# Design review: a minibinder against a bacterial pyrroline-5-carboxylate reductase domain protein

Target sequence: MLKEKIGFIGAGSMGSALIRSILEKRLVSSKNIWVCDKIPEKLSSFSERGVNTSVKIKPMIKGVDIIFIAIKPQDISEVLENLKNKIRSSQLIVSIVAGITTSYIKQKLSLEIPVVRVMPNSPALIGEGISAISPSGGTNIENIEIVKEILGTAGEIIEVPEELQDAVTGLSGSGPAYIYTLLEGLVEGE

Starting binder sequence: MSSKESRKFKKQRQKQQIKLLIYLHELFKNAKTDDEKDEVLELAEENRPILNDEATDAFIELMSKN

Predicted complex (target, then binder):
Amino acid sequence: MLKEKIGFIGAGSMGSALIRSILEKRLVSSKNIWVCDKIPEKLSSFSERGVNTSVKIKPMIKGVDIIFIAIKPQDISEVLENLKNKIRSSQLIVSIVAGITTSYIKQKLSLEIPVVRVMPNSPALIGEGISAISPSGGTNIENIEIVKEILGTAGEIIEVPEELQDAVTGLSGSGPAYIYTLLEGLVEGE
Amino acid sequence: MSSKESRKFKKQRQKQQIKLLIYLHELFKNAKTDDEKDEVLELAEENRPILNDEATDAFIELMSKN
């Protein structure tokens, strides 16, 4: 069981699936997980399982070692602004936000923090997917191995140069897997 | 083919497609002349049926910046 504390920003389809995979595999204790989403209804099932929940991200930031950003691309600027000046370089960011580069995240935070960019595909929702991961420059091996361990609960991992991530996303033929997952959420949620 | 077998086949194909993109990327970065770079872009075009249009266009656009 990992000792690291993990915060999730976003409890949409992919964020929720990753949290469920972590809990099902008993990789991290529920007390060591935070989930943040502005929609309170997305948090209740996790709160019932002993996960720390909040509609705001600020209470989570200093309590975790690893921050997963699992939101829609249009929300990224607001989320990064809320992280700025509160997040520390000793923490690790894992981003599954389509089209958002590690350099963009580092620049918006004005901080040299390790960032791992991840693009899961649709089958990752059922643990049979492939995640293409791209660590930012200077990310140490221990952080990369922790990300692989977490994402490995949801499928296979292939490390790719970050500049190839958009081409890799194109293999789906309909856009990033995150966007496909969002469309499924809209059909069910609406 | 069962749903499980179909997902396994698609996963294997996606792995090979990703590896092909990585290989083409390495060829382009190791190319020393504009002619060698053009040959890699031509190879990417030849592999369009394997990669699809979107992935091939994105790769070529990326490499054209370099």
């Amino acid at each position: 069981m990992l000792k690291e504390k993990i915060g999730f920003i976003g409890a949409g389809s992919m964020g929720s699936a990753l949290i469920r995979s972590i809990l099902e595999k008993r990789l991290v204790s529920s007390k060591n997980i935070w989930v943040c989403d502005k929609i309170p209804e997305k948090l209740s099932s996790f709160s019932e399982r002993g996960v720390n929940t909040s509609v705001k991200i600020k209470p989570m930031i200093k309590g975790v070692d690893i921050i997963f950003i699992a939101i829609k691309p249009q929300d990224i600027s607001e989320v990064l602004e809320n992280l700025k000046n509160k997040i520390r370089s000793s923490q690790l960011i894992v981003s599954i936000v389509a089209g958002i580069t590690t350099s963009y995240i580092k620049q918006k935070l004005s901080l040299e923090i390790p960032v791992v960019r991840v693009m899961p595909n649709s089958p990752a929702l059922i643990g049979e997917g492939i995640s293409a991961i791209s660590p930012s420059g200077g990310t140490n091996i221990e952080n990369i191995e922790i990300v692989k361990e977490i994402l490995g609960t949801a499928g296979e991992i292939i490390e790719v140069p970050e500049e190839l991530q958009d081409a890799v996303t194109g293999l789906s033929g309909s856009g990033p897997a995150y966007i496909y997952t969002l469309l499924e959420g809209l059909v069910e949620g609406e | 083919m069962s749903s499980k077998e179909s997902r396994k086949f698609k996963k294997q194909r996606q792995k090979q497609q990703i590896k092909l993109l990585i290989y083409l990327h390495e060829l382009f970065k190791n190319a020393k002349t504009d002619d060698e770079k053009d040959e890699v872009l031509e190879l990417a075009e030849e592999n369009r049926p394997i990669l699809n249009d979107e992935a091939t266009d994105a790769f070529i656009e990326l490499m054209s910046k370099n």

The target was a bacterial protein containing a pyrroline-5-carboxylate reductase catalytic N-terminal domain, and the binder was a helical minibinder of 66 residues. The site included target strands carrying I130, E156 and I158, a loop through V160 and P161, a helix running from E163 to G170, and the glycine-rich loop that follows it. Binder helix 1 lay across the strands and the helix, while binder helix 3 rested against the stretch from E163 to L171. All target residues named here are numbered above 120, so lower numbers belong to the binder.

Every structure and outcome described here was computed, and none was measured in a laboratory. Each trial was built on and compared with the baseline, meaning the best design up to that point.

## The V160 loop and the flanks of the site

In trial 1, with I22L, the binder was predicted to bind the target about as before. I22 had rested against target V160, and leucine kept that contact while also reaching P161. Elsewhere, binder R7 lost touch with target I126. The loop seemed to accept either aliphatic shape, and the starting design remained the baseline.

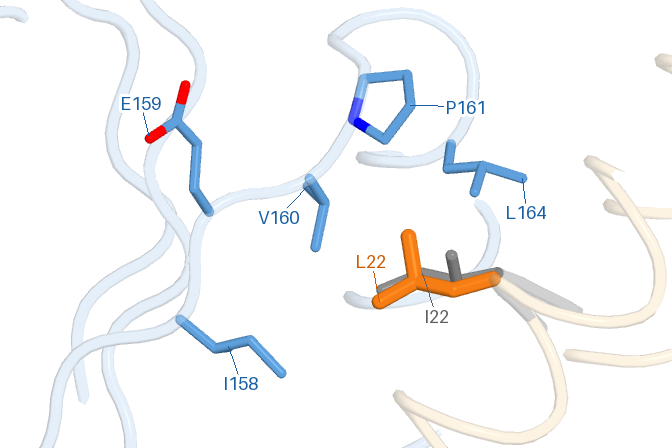
I22L beside target V160, P161 and L164, with the old side chain in gray, the new one in orange and target residues in blue. Dashes in these pictures mark polar contacts in a single prediction; the text follows the consensus of the predictions, so the two can differ.

Introduced together in trial 2, I22V and F59S severely compromised the predicted affinity. In the baseline, I22 met target V160 and F59 covered target L164, but the variant could not be placed reliably on the target. Shortening one hydrophobic side chain and making the other small and polar probably left too little to cover this patch, though the two effects could not be separated. Neither mutation was kept.

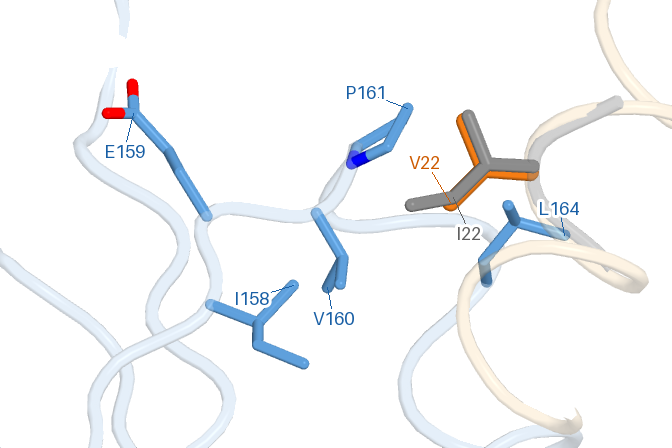
I22V near target I158, V160, P161 and L164.

No appreciable effect on affinity was expected from K29R and E54D in trial 3. K29 had only grazed target E163, whereas arginine formed a salt bridge with it. Aspartate at 54 sat against target G170 as glutamate had, and binder R7 lost its contact with I126. A salt bridge at the rim may be worth little where water competes for both charges. The baseline stood.

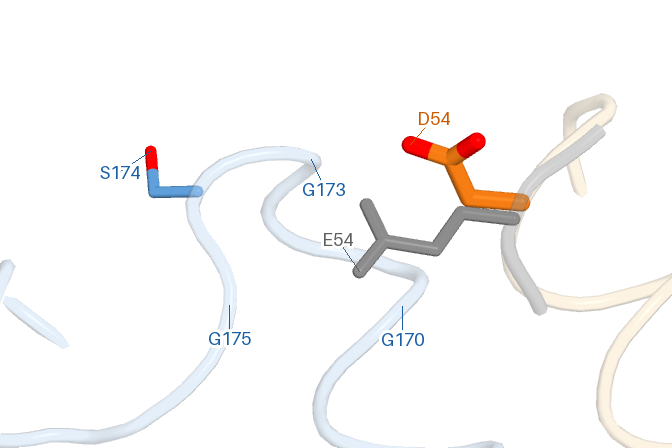
E54D alongside target G170, G173, S174 and G175.

Carrying R7N in trial 4, the binder was modelled as binding about as readily as the baseline. Arginine had leaned on target I126, and the shorter asparagine met E128 instead. Binder Q14 and I18 picked up contact with target I130, while Q14 gave up its hydrogen bond to N121. These exchanges appeared to balance, and the mutation was not carried forward.

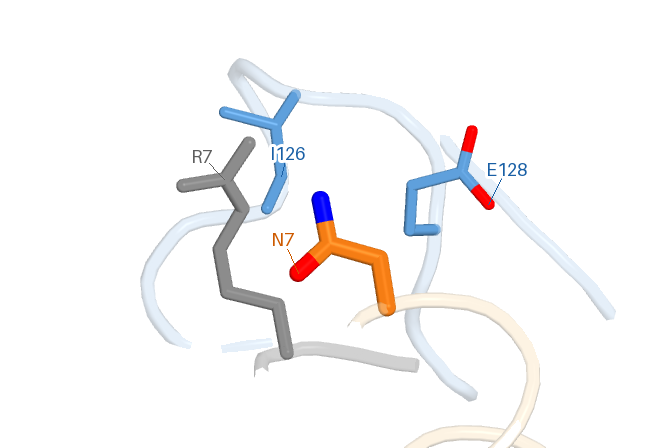
R7N with target I126 and E128.

## The face of the E163–G170 helix

In trial 5, I22F and E54L gave a predicted affinity far below the baseline's. The original residues had touched target V160 and G170, respectively, and no dependable binding arrangement emerged for their replacements. Since leucine had been tolerated at 22, the aromatic ring may have been too bulky. Equally, position 54 had accepted aspartate and may have needed a polar side chain. The pair was discarded.

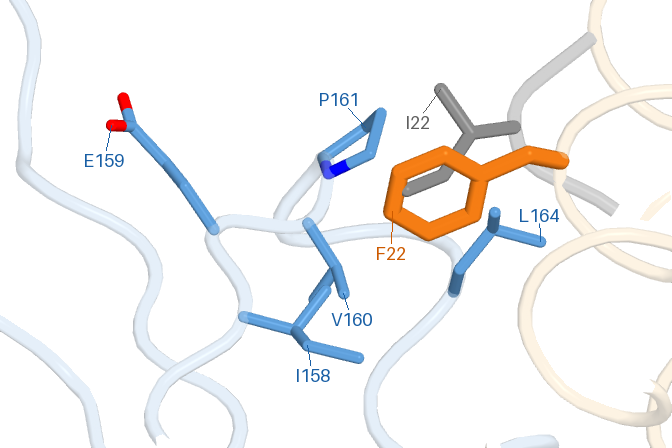
I22F beside target I158, V160, P161 and L164.

The computed effect of I18V, H25M and A55W in trial 6 was strongly detrimental. I18 had nestled against target I158 and V168, H25 had touched P161, E163 and L164 while hydrogen bonding to E163, and A55 had lain against G170 and L171. The variant's placement was too uncertain to yield contacts. Tryptophan plausibly could not fit where alanine approached the target so closely, but the smaller residue at 18 and the loss of histidine's hydrogen bonding could also have contributed. None was retained.

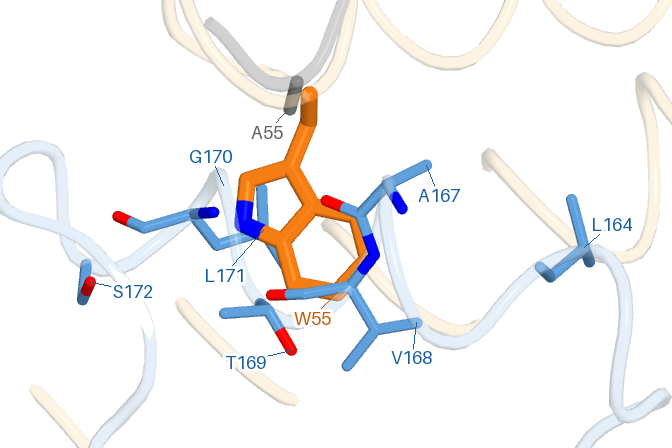
A55W with target A167, V168, G170 and L171.

With L21N alone in trial 7, the binder was predicted to bind far less readily. Leucine had occupied a hydrophobic patch formed by target A167, V168 and L171, and with asparagine there was no convincing model of the complex. The likely reason was that an amide buried there would shed water without finding good hydrogen-bond partners. L21 stayed.

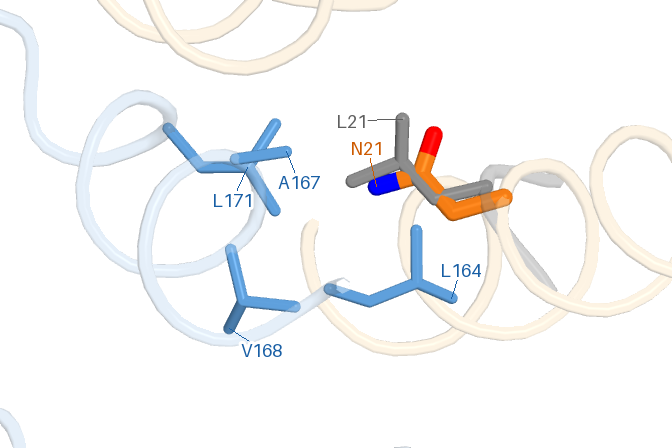
L21N among target L164, A167, V168 and L171.

## The strands and the surface at G170

Introduced in trial 8, K19Y improved the predicted affinity. Lysine had made no consistent contact with the target, whereas tyrosine settled against I158. Its ring probably extended the hydrophobic cover that binder K15 and I18 already gave this strand residue. The K19Y design became the baseline.

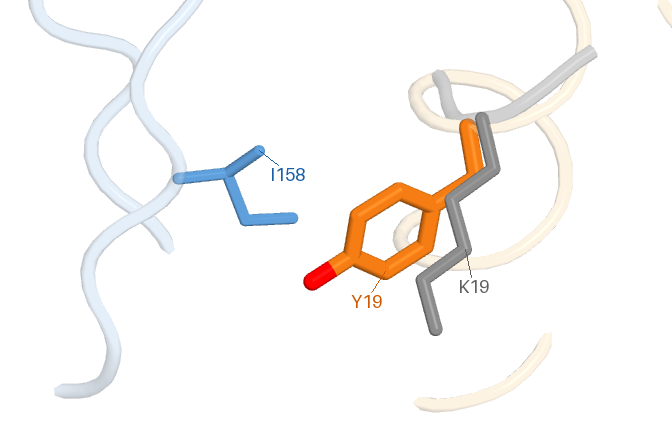
K19Y next to target I158.

In trial 9, the expected effect of R7G, E54D and A55D on affinity was severely detrimental. R7 had only brushed target I126 and E128, E54 had met G170, and A55 had met G170 and L171. The variant had no trustworthy placement. Because E54D and a different mutation at 7 had been tolerated earlier, suspicion fell on A55D, which would press a charge against a close, largely nonpolar surface. Glycine might also have loosened helix 1. The baseline was unchanged.

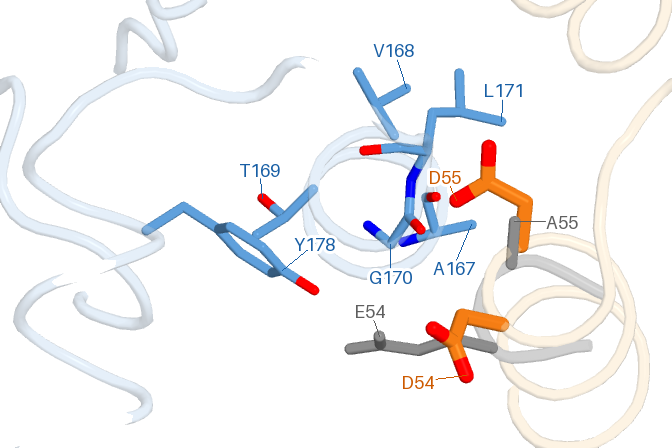
E54D and A55D near target A167, G170, L171 and Y178.

Bearing K15L and I18V in trial 10, the binder was predicted to bind less readily. Leucine preserved lysine's packing against target I130, E156 and I158 but could not form its salt bridge with E156. Valine still reached I158 and V168, with a smaller side chain. The missing charge pair, thinner packing or both could explain the decline, and neither mutation was adopted.

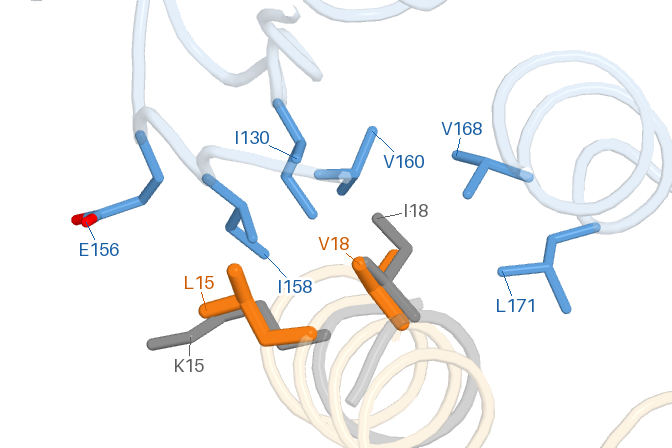
K15L and I18V with target I130, E156, I158 and V168.

K11L, introduced in trial 11, left the modelled affinity essentially conserved. K11 had lain against target E128 and I130 and formed a salt bridge with E156. Leucine lost the bridge but kept the packing and added G129. Binder K15 may have been a sufficient partner for E156. With no clear gain, the baseline kept K11.

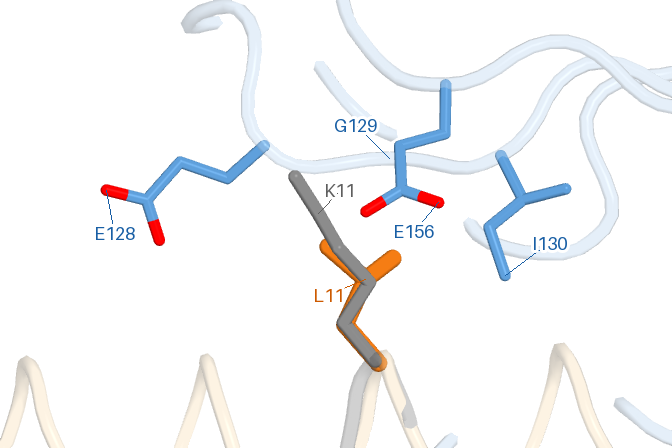
K11L beside target E128, G129, I130 and E156.

## The glycine-rich loop and its surroundings

The predicted effect of N52G and N66Q in trial 12 was beneficial. N52 had hydrogen bonded to the backbone of target G170, and glycine made no lasting contact. N66 had scarcely reached target E163, while the longer glutamine hydrogen bonded to it. The binder also shifted, bringing its K10 and R13 against target G173, with R13 hydrogen bonding to that residue's backbone. Releasing the tether at 52 may have allowed a better seating, but neither mutation was tested alone. Both entered the baseline.

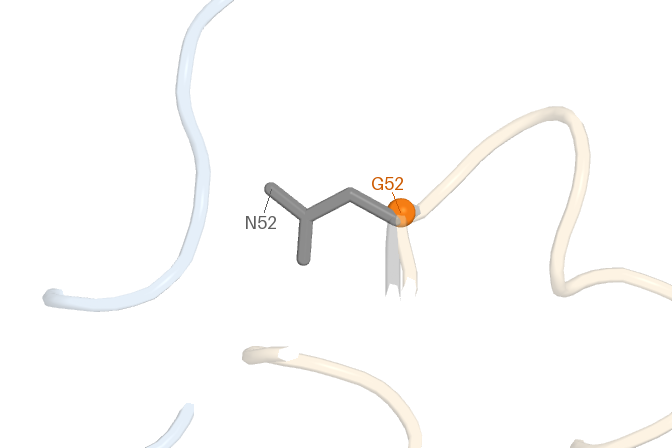
N52G, with no target residue close enough to be drawn.

With S3P, Q14L and L62A in trial 13, the binder was expected to bind more readily. Position 3 had no steady target contact before or after. Q14 had only skimmed the target in this baseline, whereas leucine tucked in among A124, L125, E128, L171 and G173. Alanine at 62 largely withdrew from target E163, and binder A58 gained contact with D166. The R13 hydrogen bond to G173 and a salt bridge from binder K29 to E163 were lost. New hydrophobic packing at 14 was the most plausible source of the gain, although it was not isolated. All three mutations were carried forward.

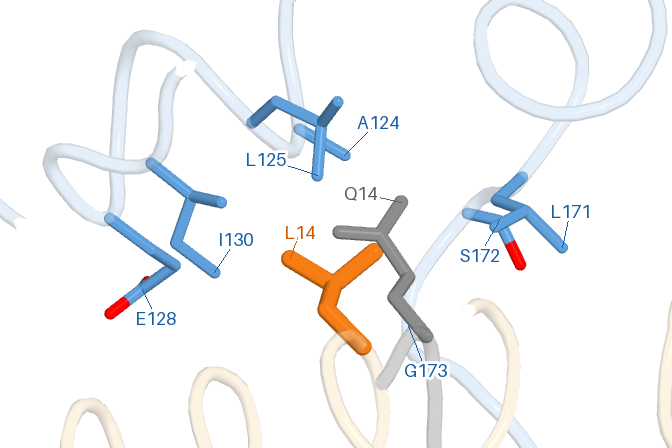
Q14L among target A124, L125, E128, L171 and G173.

Introduced in trial 14, I50F gave about the same computed affinity. I50, on binder helix 2, had lain just within reach of target S174, and phenylalanine made similarly faint contact with P176 and I179. The position seemed too peripheral for the extra bulk to matter, and isoleucine was kept.

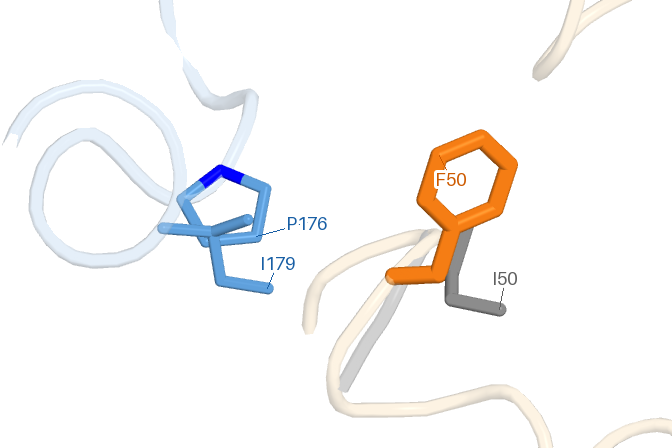
I50F near target P176 and I179.

In trial 15, the modelled effect of I18T, L21M and A62S on affinity was strongly detrimental. Threonine still touched target I158, methionine kept leucine's contacts with A167, V168 and L171 and added L164, and serine grazed E163 as alanine had. Binder R7 gained packing and a salt bridge with E128, and R13 reached S174, while K11 lost E128 and A58 lost D166. These contacts did not explain so large a drop. A hydroxyl on the hydrophobic face at 18, or a more flexible side chain at 21, may have been responsible. The mutations were dropped.

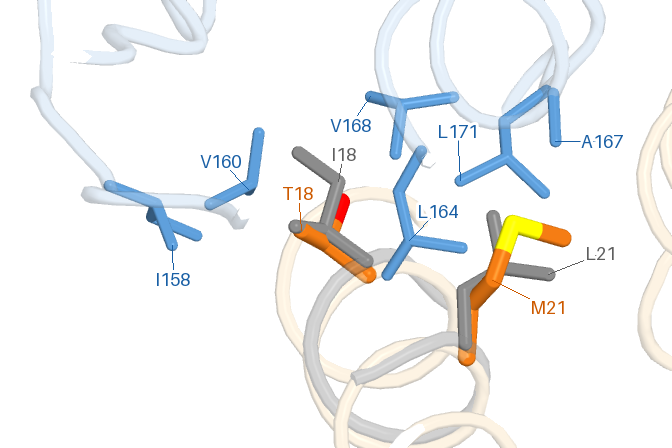
I18T and L21M with target I158, L164, A167, V168 and L171.

## The interface as a whole

The best design came from trial 13 and carried S3P, Q14L, K19Y, N52G, L62A and N66Q. It was predicted to bind far better than the starting design, and its interface was modelled with confidence.

Final binder sequence: MSPKESRKFKKQRLKQQIYLLIYLHELFKNAKTDDEKDEVLELAEENRPILGDEATDAFIEAMSKQ

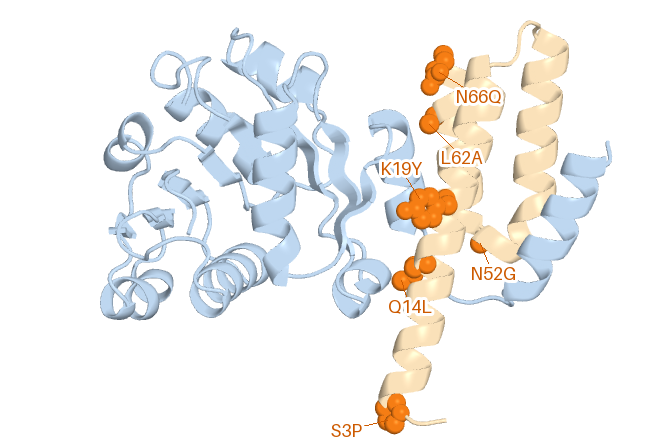
The final complex, with the target in pale blue, the binder in pale orange and the side chains that differ from the start as orange spheres.

The predictions favored a hydrophobic stripe along binder helix 1: L14 between target A124, L125 and L171, I18 and Y19 on I158, L21 on A167, V168 and L171, and isoleucine or leucine at 22 on V160. Single mutations directly supported tyrosine at 19 and leucine at 21, while the case for 14 and 18 rested on combined changes. On helix 3, the favored design held small alanines at 55 and 58 against the target helix and F59 over L164.

Polar contacts bordered this core, with binder K11 and K15 paired to target E156, H25 and Q66 hydrogen bonded to E163, and R13 and Q17 engaging the backbone of the glycine-rich loop. Positions 7, 11, 29 and 50 tolerated the substitutions tried. The predictions argued most directly against a polar residue such as asparagine at 21. With less certainty about the individual causes, they also disfavored shrinking I18, removing the charge at 15, placing valine or phenylalanine at 22, putting bulk or charge at 55, and giving up the aromatic ring at 59.